User: The target is an HTH hxlR-type domain-containing protein from a Candidatus Aenigmatarchaeota archaeon, and the binder is a nanobody. Residues are numbered sequentially along each chain.
Target sequence: MRSESSKLISKMARIFGNETSLKIILSLENGKKYSFNDLKKICNACSPSVNYSLIVLLKNGVVKRIEVSGKTKRVYYELTDYGKECLKIIKKFFSIHKIR
Starting nanobody: DVQLVESGGGLVQAGGSLGLSCAASGTISDDALMGWYRQAPGKQREMVATSGSNGYTDYADSAKGRFTISRDNAKNTVYLQMNSLKPEDTAVYYCNYDYIDDDGDFYDYWGQGTQVTVSS

The two are predicted to dock like this:
Amino acid sequence: MRSESSKLISKMARIFGNETSLKIILSLENGKKYSFNDLKKICNACSPSVNYSLIVLLKNGVVKRIEVSGKTKRVYYELTDYGKECLKIIKKFFSIHKIR
Amino acid sequence: DVQLVESGGGLVQAGGSLGLSCAASGTISDDALMGWYRQAPGKQREMVATSGSNGYTDYADSAKGRFTISRDNAKNTVYLQMNSLKPEDTAVYYCNYDYIDDDGDFYDYWGQGTQVTVSS
């Protein structure tokens, strides 16, 4: 296996090999934006730390952090364009198993 | 604020072993993702190994089977045991500390680096 393929396999494993990461990507479908606290609530039954998974997705370019300035600072997370492609892969896997 | 101090670097012959440590101080969270990155002259900094508080570890392909990351939360210290060292492992090794707080702020801290030189 060529070294570039091995690097891509490792990146796939980082993005898709963690249940909490998959649930975060799924939760952000259809242009949804969630705060860190919202993601913790959504993944409460996931068990792994949302902190770990969210950092991994940030560092791999799957999600982006959006800060809205005002009287109260608000931070949200949403899928990047690359993250939307990652979501399509998950949805394709679901369609093979006839899941909606 | 978080300060990171690496130690354990040095000169070692090919096939040898070296242990790195990184002590973190300041406002420390057990939930942080800590890890080791390296940069050889003229190259971009690359991930070597990371350790999450959830027990997950990750390794670059070049490190798998030779390097082991471990973490002691009581000492706020992360370790990198490097075995079967090759001249290609010659680089400055940096400790990294990443954390997202309850407000969603991302903190990204780096140590000053420790030189590892592997002679043939």
What does the site look like, and how does the starting design hold it?

Advisor: The site joins a greasy patch to a basic rim. On the target, F36, Y52, L54, I55 and L58 supply the hydrophobic surface, while R14, K59, R65 and K73 supply positive charge. The nanobody's CDR1 places L33 against target Y52 and I55. Its CDR2 pairs D58 with target R14. Its CDR3 does the most: I100 sits against target F36, L54 and I55, D98 forms a salt bridge with K59, and D105 forms salt bridges with R65 and K73. All of this is computed, structures and outcomes alike: each result is a forecast shift in binding, not a laboratory measurement.

User: Start with the middle of CDR3. What does I to Q at position 100 do to the starting design?

Advisor: It ranks far lower, so the starting design stays the current lead. Binder I100 fills a hydrophobic spot between target F36, L54 and I55, and its backbone hydrogen-bonds to target N51. With Q100 the model no longer settles on a trustworthy placement, so no new contacts can be read. A likely reason is that a polar side chain is a poor match for such greasy surroundings.

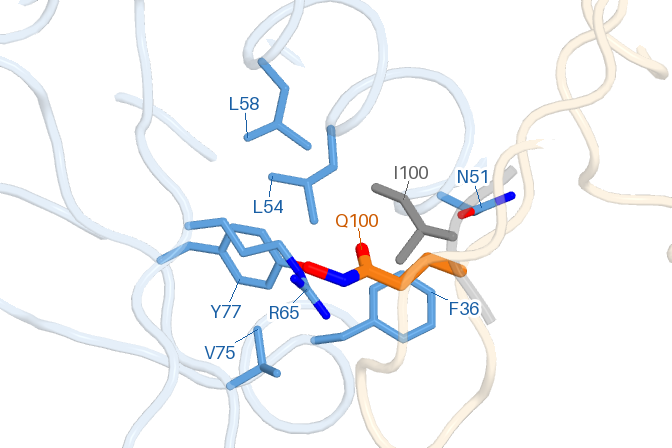
I to Q at position 100, with the old side chain in gray, the new one in orange and target residues including F36, N51 and L54 in blue. Throughout, dashed lines are the polar contacts of just the one model drawn; the text counts only contacts that most of the models share.

User: And in CDR1, L to T at position 33?

Advisor: The modelled interaction gets much weaker, and the lead is unchanged. Binder L33 rests on target Y52 and I55, a purely hydrophobic contact. T33 is smaller and more polar, which probably costs it much of that contact, though the predicted placement is too uncertain to show what replaces it.

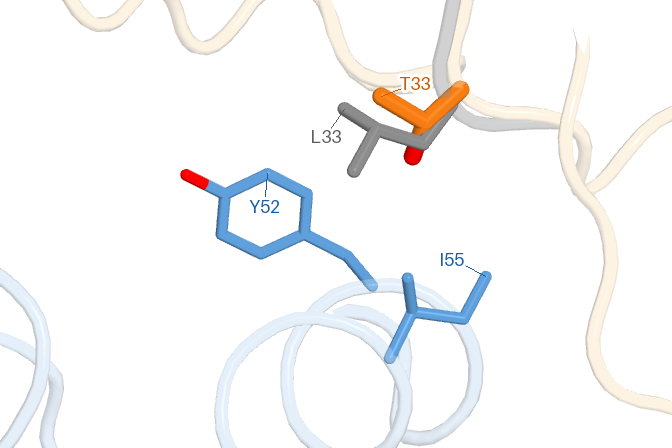
L to T at position 33, beside target Y52 and I55.

User: What if position 33 gets bulk instead, with L to Y?

Advisor: That is far inferior by the score too, and L33 stays. Tyrosine could in principle stack on target Y52, but the model finds no dependable arrangement for it. The side chain is larger than leucine and carries a hydroxyl, and either feature may be unwelcome here.

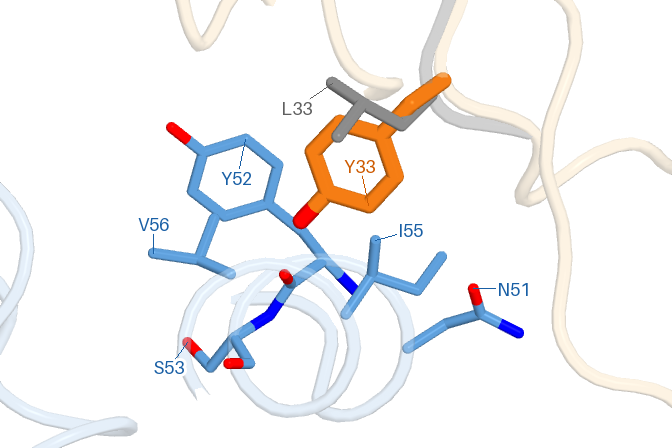
L to Y at position 33, with target Y52, I55 and nearby residues.

User: Then the opposite, L to G at position 33?

Advisor: This design also ranks far lower than the current lead, which keeps its leucine. Glycine has no side chain, so nothing is left at this position to cover target Y52 and I55. That loss is the simplest explanation, although once more the pose itself can't be relied on.

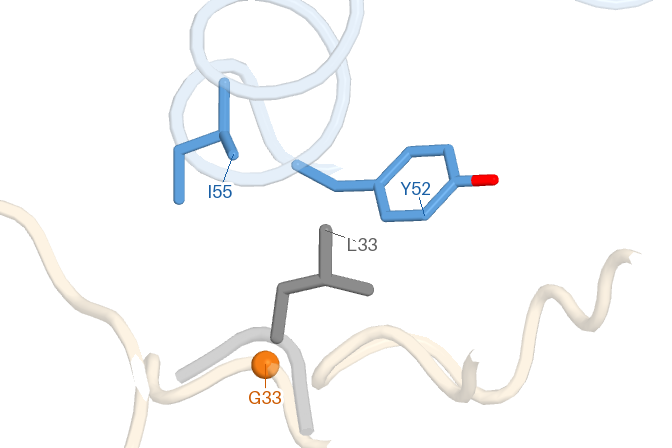
L to G at position 33, beside target Y52 and I55.

User: Back to CDR3. How does D to L at position 98 fare?

Advisor: It is inferior by the score, though not as drastically as the earlier designs, and it isn't carried forward. Binder D98 touches target I55 and K59 and forms a salt bridge with K59. L98 can't make that salt bridge, and it is also bulkier. This one design can't tell which of the two matters, and its predicted position is unreliable.

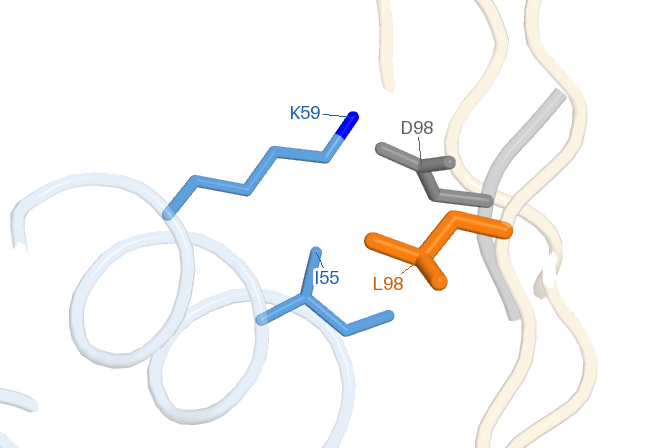
D to L at position 98, beside target I55 and K59.

User: What about D to P at position 103, further along the same loop?

Advisor: The modelled interaction gets much weaker, so the lead holds. Binder D103 makes only slight contact with target V75, so the lost side chain seems an unlikely cause. Proline restricts the backbone, and the neighboring G104 bonds to target R65 and Y77 through its backbone. A disturbed loop is therefore a plausible reason, but the model gives no firm pose to confirm it.

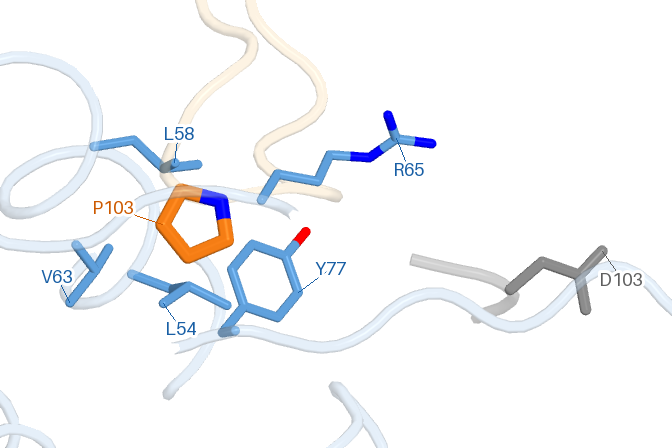
D to P at position 103, with nearby target residues including R65 and Y77.

User: Position 105 faces the basic rim. What does D to N do there?

Advisor: It makes practically no difference to the ranking, and the current lead keeps D105. In that lead, D105 forms salt bridges with target R65 and K73. N105 is neutral, so both are gone, leaving light contact with target R65 and V75. Elsewhere, the backbone of binder Y59 gains a hydrogen bond to target R14, which may offset part of the loss.

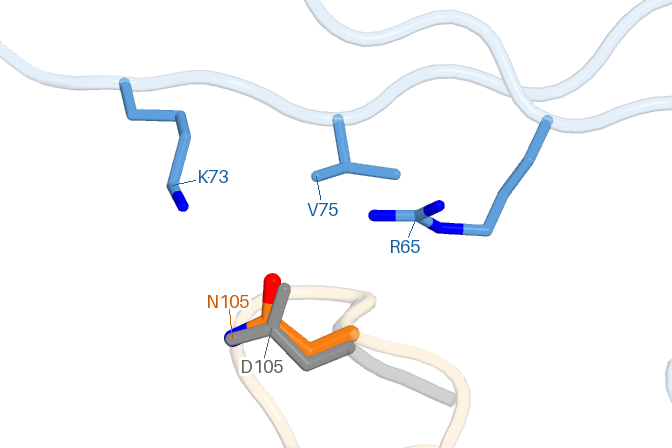
D to N at position 105, near target R65, K73 and V75.

User: And Y to A at position 99, in CDR3 next to I100?

Advisor: This design ranks higher and becomes the current lead. Binder Y99 lies against target N51, whereas A99 only grazes I55. Several contacts disappear: binder Y37's hydrogen bond to target K59, the I100 backbone bond to N51, and D102's salt bridge with K40. In return, I100 now packs against N51, and D105 against R65 and V75. Removing the bulky ring may let the loop settle differently, but the contacts alone don't clearly account for the gain.

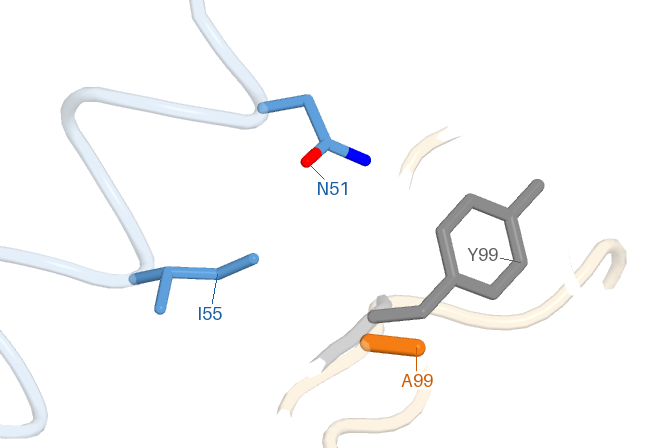
Y to A at position 99, beside target N51 and I55.

User: With A99 in place, what does I to L at position 100 do?

Advisor: It ranks far lower, and the current lead keeps I100, which here touches target F36, N51 and I55. Leucine is just as hydrophobic and about the same size, so greasiness can't be the whole requirement. The branching of the side chain may matter, but L100 has no well-defined predicted pose that would show how.

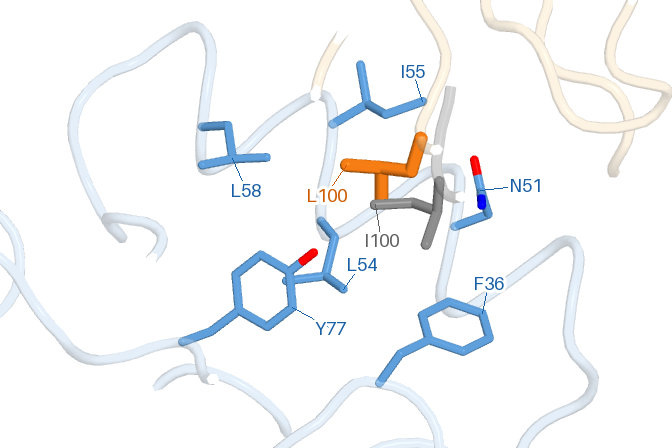
I to L at position 100, with target residues including F36, N51 and I55.

User: Does L to F at position 33 work on this lead?

Advisor: No, it is far inferior by the score, and L33 remains. Phenylalanine is hydrophobic and lacks tyrosine's hydroxyl, so polarity can't explain this result. Its larger aromatic ring may simply fit poorly where leucine meets target Y52 and I55. The model is again unsure where the new side chain goes.

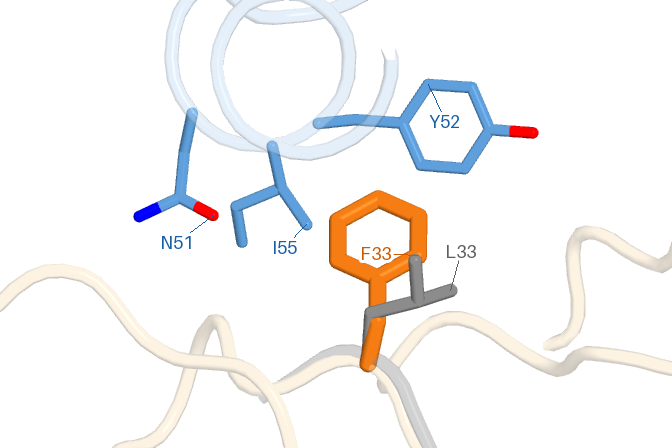
L to F at position 33, beside target N51, Y52 and I55.

User: In CDR2, how about D to T at position 58?

Advisor: The modelled interaction gets much weaker, and D58 stays in the lead. Binder D58 both touches target R14 and forms a salt bridge with it. Threonine has no charge to offer that arginine, which is the likeliest reason for the drop. What T58 does instead can't be read from so uncertain a pose.

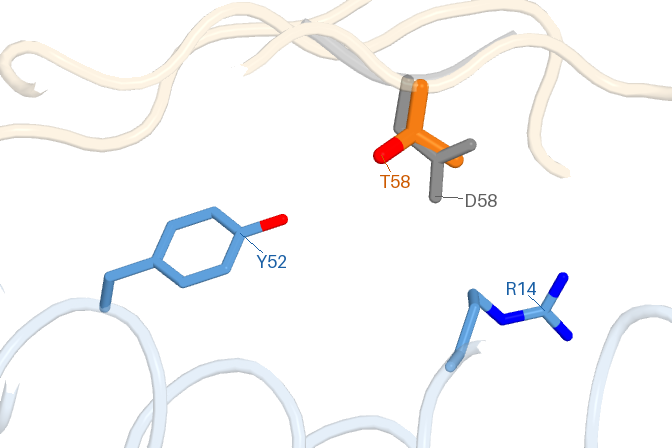
D to T at position 58, beside target R14 and Y52.

User: Now D to A at position 98 on the same lead?

Advisor: This substitution is superior by the score, and the A99 design carrying it becomes the current lead. The salt bridge from binder D98 to target K59 is gone, and A98 only skims I55 and K59. Binder D108 now packs on K59, and M47 packs on R14, while N54 loses its packing on Y52 and I100 its packing on N51. So the D98 salt bridge appears dispensable here, perhaps because D108 brings another acid to K59.

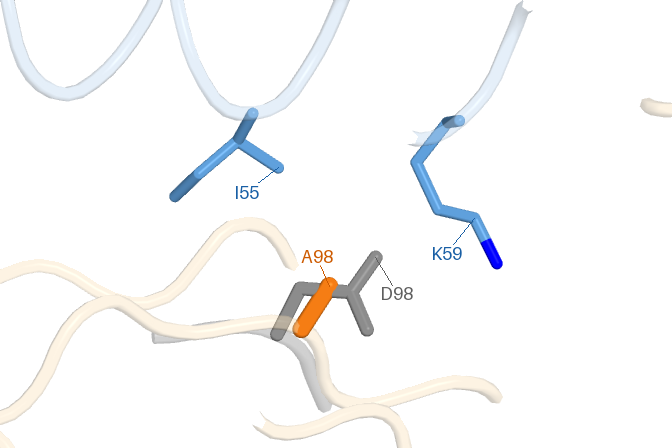
D to A at position 98, beside target I55 and K59.

User: What does Y to I at position 59, at the end of CDR2, change?

Advisor: Almost nothing: it ranks about level, and the lead keeps Y59. Both the tyrosine and the isoleucine make only marginal contact with target R14. A side chain that does so little at the interface probably has little to lose.

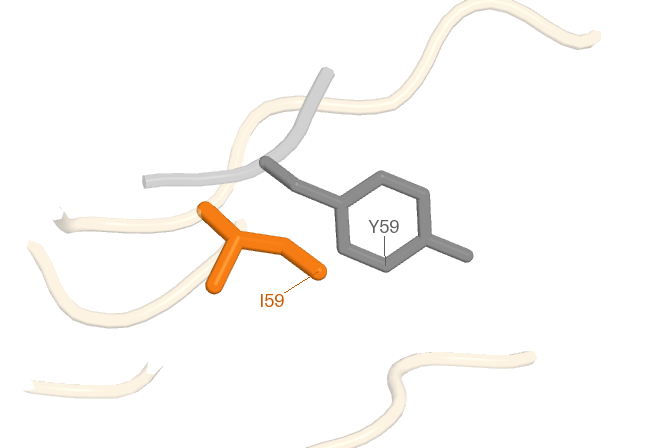
Y to I at position 59, where no target residue is close enough to be drawn.

User: Could a larger hydrophobic residue do more at position 98, with A to M?

Advisor: It ranks far lower, so A98 is kept. M98 does gain packing on target I55 and K59, and the I100 backbone regains its bond to N51. But binder E46 loses its salt bridge with target K7, D105 its packing on V75, and F106 its backbone bond to Y77. The extra bulk may win local contact at the expense of the wider fit.

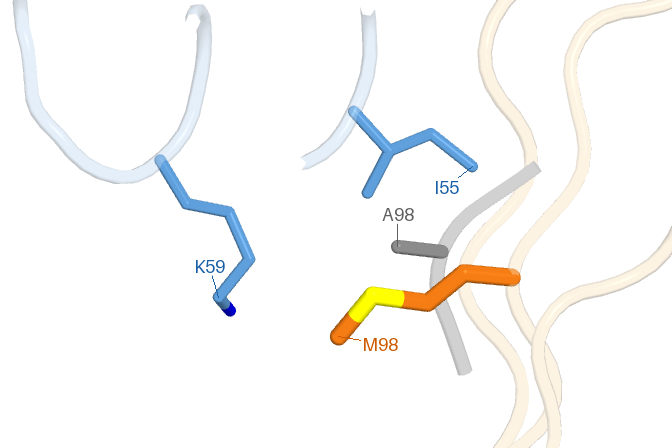
A to M at position 98, beside target I55 and K59.

User: Does D to N at position 105 behave differently on this newer lead?

Advisor: Yes, this time it is inferior by the score, and D105 stays. The salt bridges to target R65 and K73 and the packing on V75 give way to a single hydrogen bond to R65. Binder D61 also loses its bond to target S10, and F106 its packing on Y77. Asparagine's missing charge is the likely cause, and this lead seems to depend on it more than the starting design does.

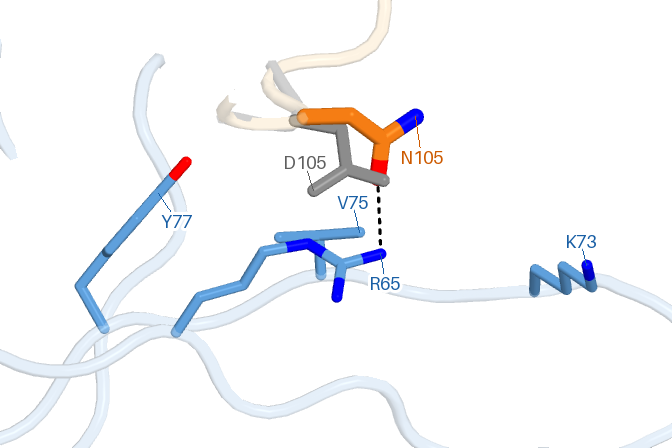
D to N at position 105, with target R65, K73, V75 and Y77.

User: And in CDR2, N to E at position 54?

Advisor: It ranks higher and becomes the current lead, alongside A98 and A99. The direct change is small: N54 brushes target Y52, while E54 brushes P48 and S49. Elsewhere, A98 now packs on K59, and M47 loses its packing on R14. E54 adds negative charge near a site with several basic residues, but it contacts none of them, so the gain isn't really explained.

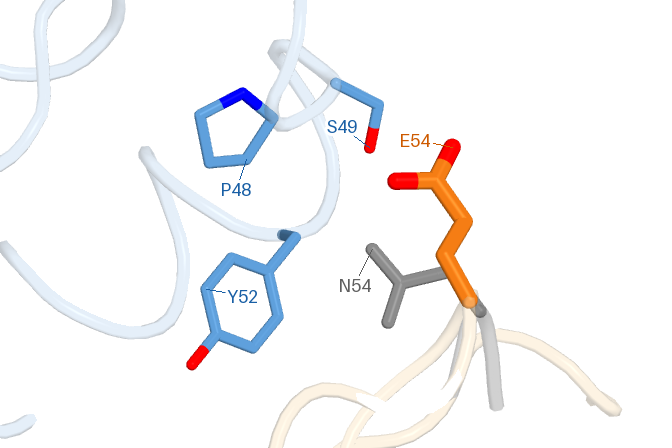
N to E at position 54, near target P48, S49 and Y52.

User: That is the last substitution. Which design comes out on top?

Advisor: The current lead does, with N54E, D98A and Y99A together, and it ranks far higher than the starting design.
Best design: DVQLVESGGGLVQAGGSLGLSCAASGTISDDALMGWYRQAPGKQREMVATSGSEGYTDYADSAKGRFTISRDNAKNTVYLQMNSLKPEDTAVYYCNYAAIDDDGDFYDYWGQGTQVTVSS
Its predicted interface is confident. L33, D58, I100 and D105 keep their main target partners, and D108 now forms a salt bridge with target K59.

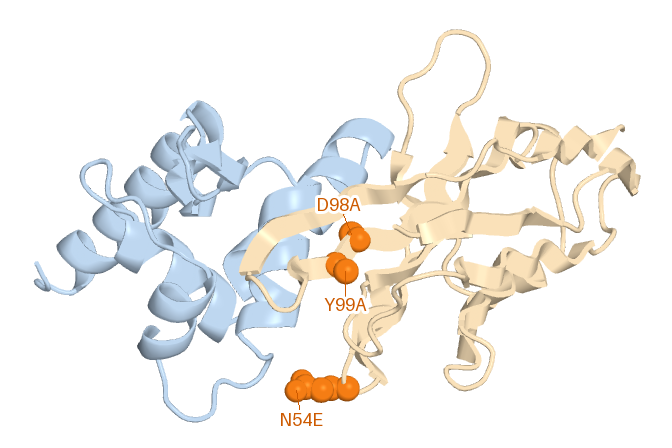
The whole complex, with the target in pale blue, the binder in pale orange and the side chains that differ from the start as orange spheres.

User: So what does this target want from a binder?

Advisor: The predictions favor a hydrophobic core of exact shape, ringed by acids. At position 33, leucine suits target Y52 and I55; smaller T and G and aromatic Y and F all rank far lower. At position 100, isoleucine is preferred among F36, L54 and I55, since both polar Q and the close relative L fail badly by the score.

Around that core, acids suit the basic rim. D58 answers R14, where T, the only alternative tried, does much worse. D105 answers R65 and K73, though losing its charge hurts only in the later lead, not in the starting design.

Small residues look best at 98 and 99. At 98, A beats D, while L and M rank lower, although L was tried only beside Y99 and the others beside A99. At 99, the evidence is a single swap from Y to A. E is favored over N at 54 for reasons the contacts leave open, and 59 tolerates either Y or I.

The things to avoid are polar or reshaped side chains at the core, bulk at 98, and proline at 103. Whether any of these designs truly binds remains unknown.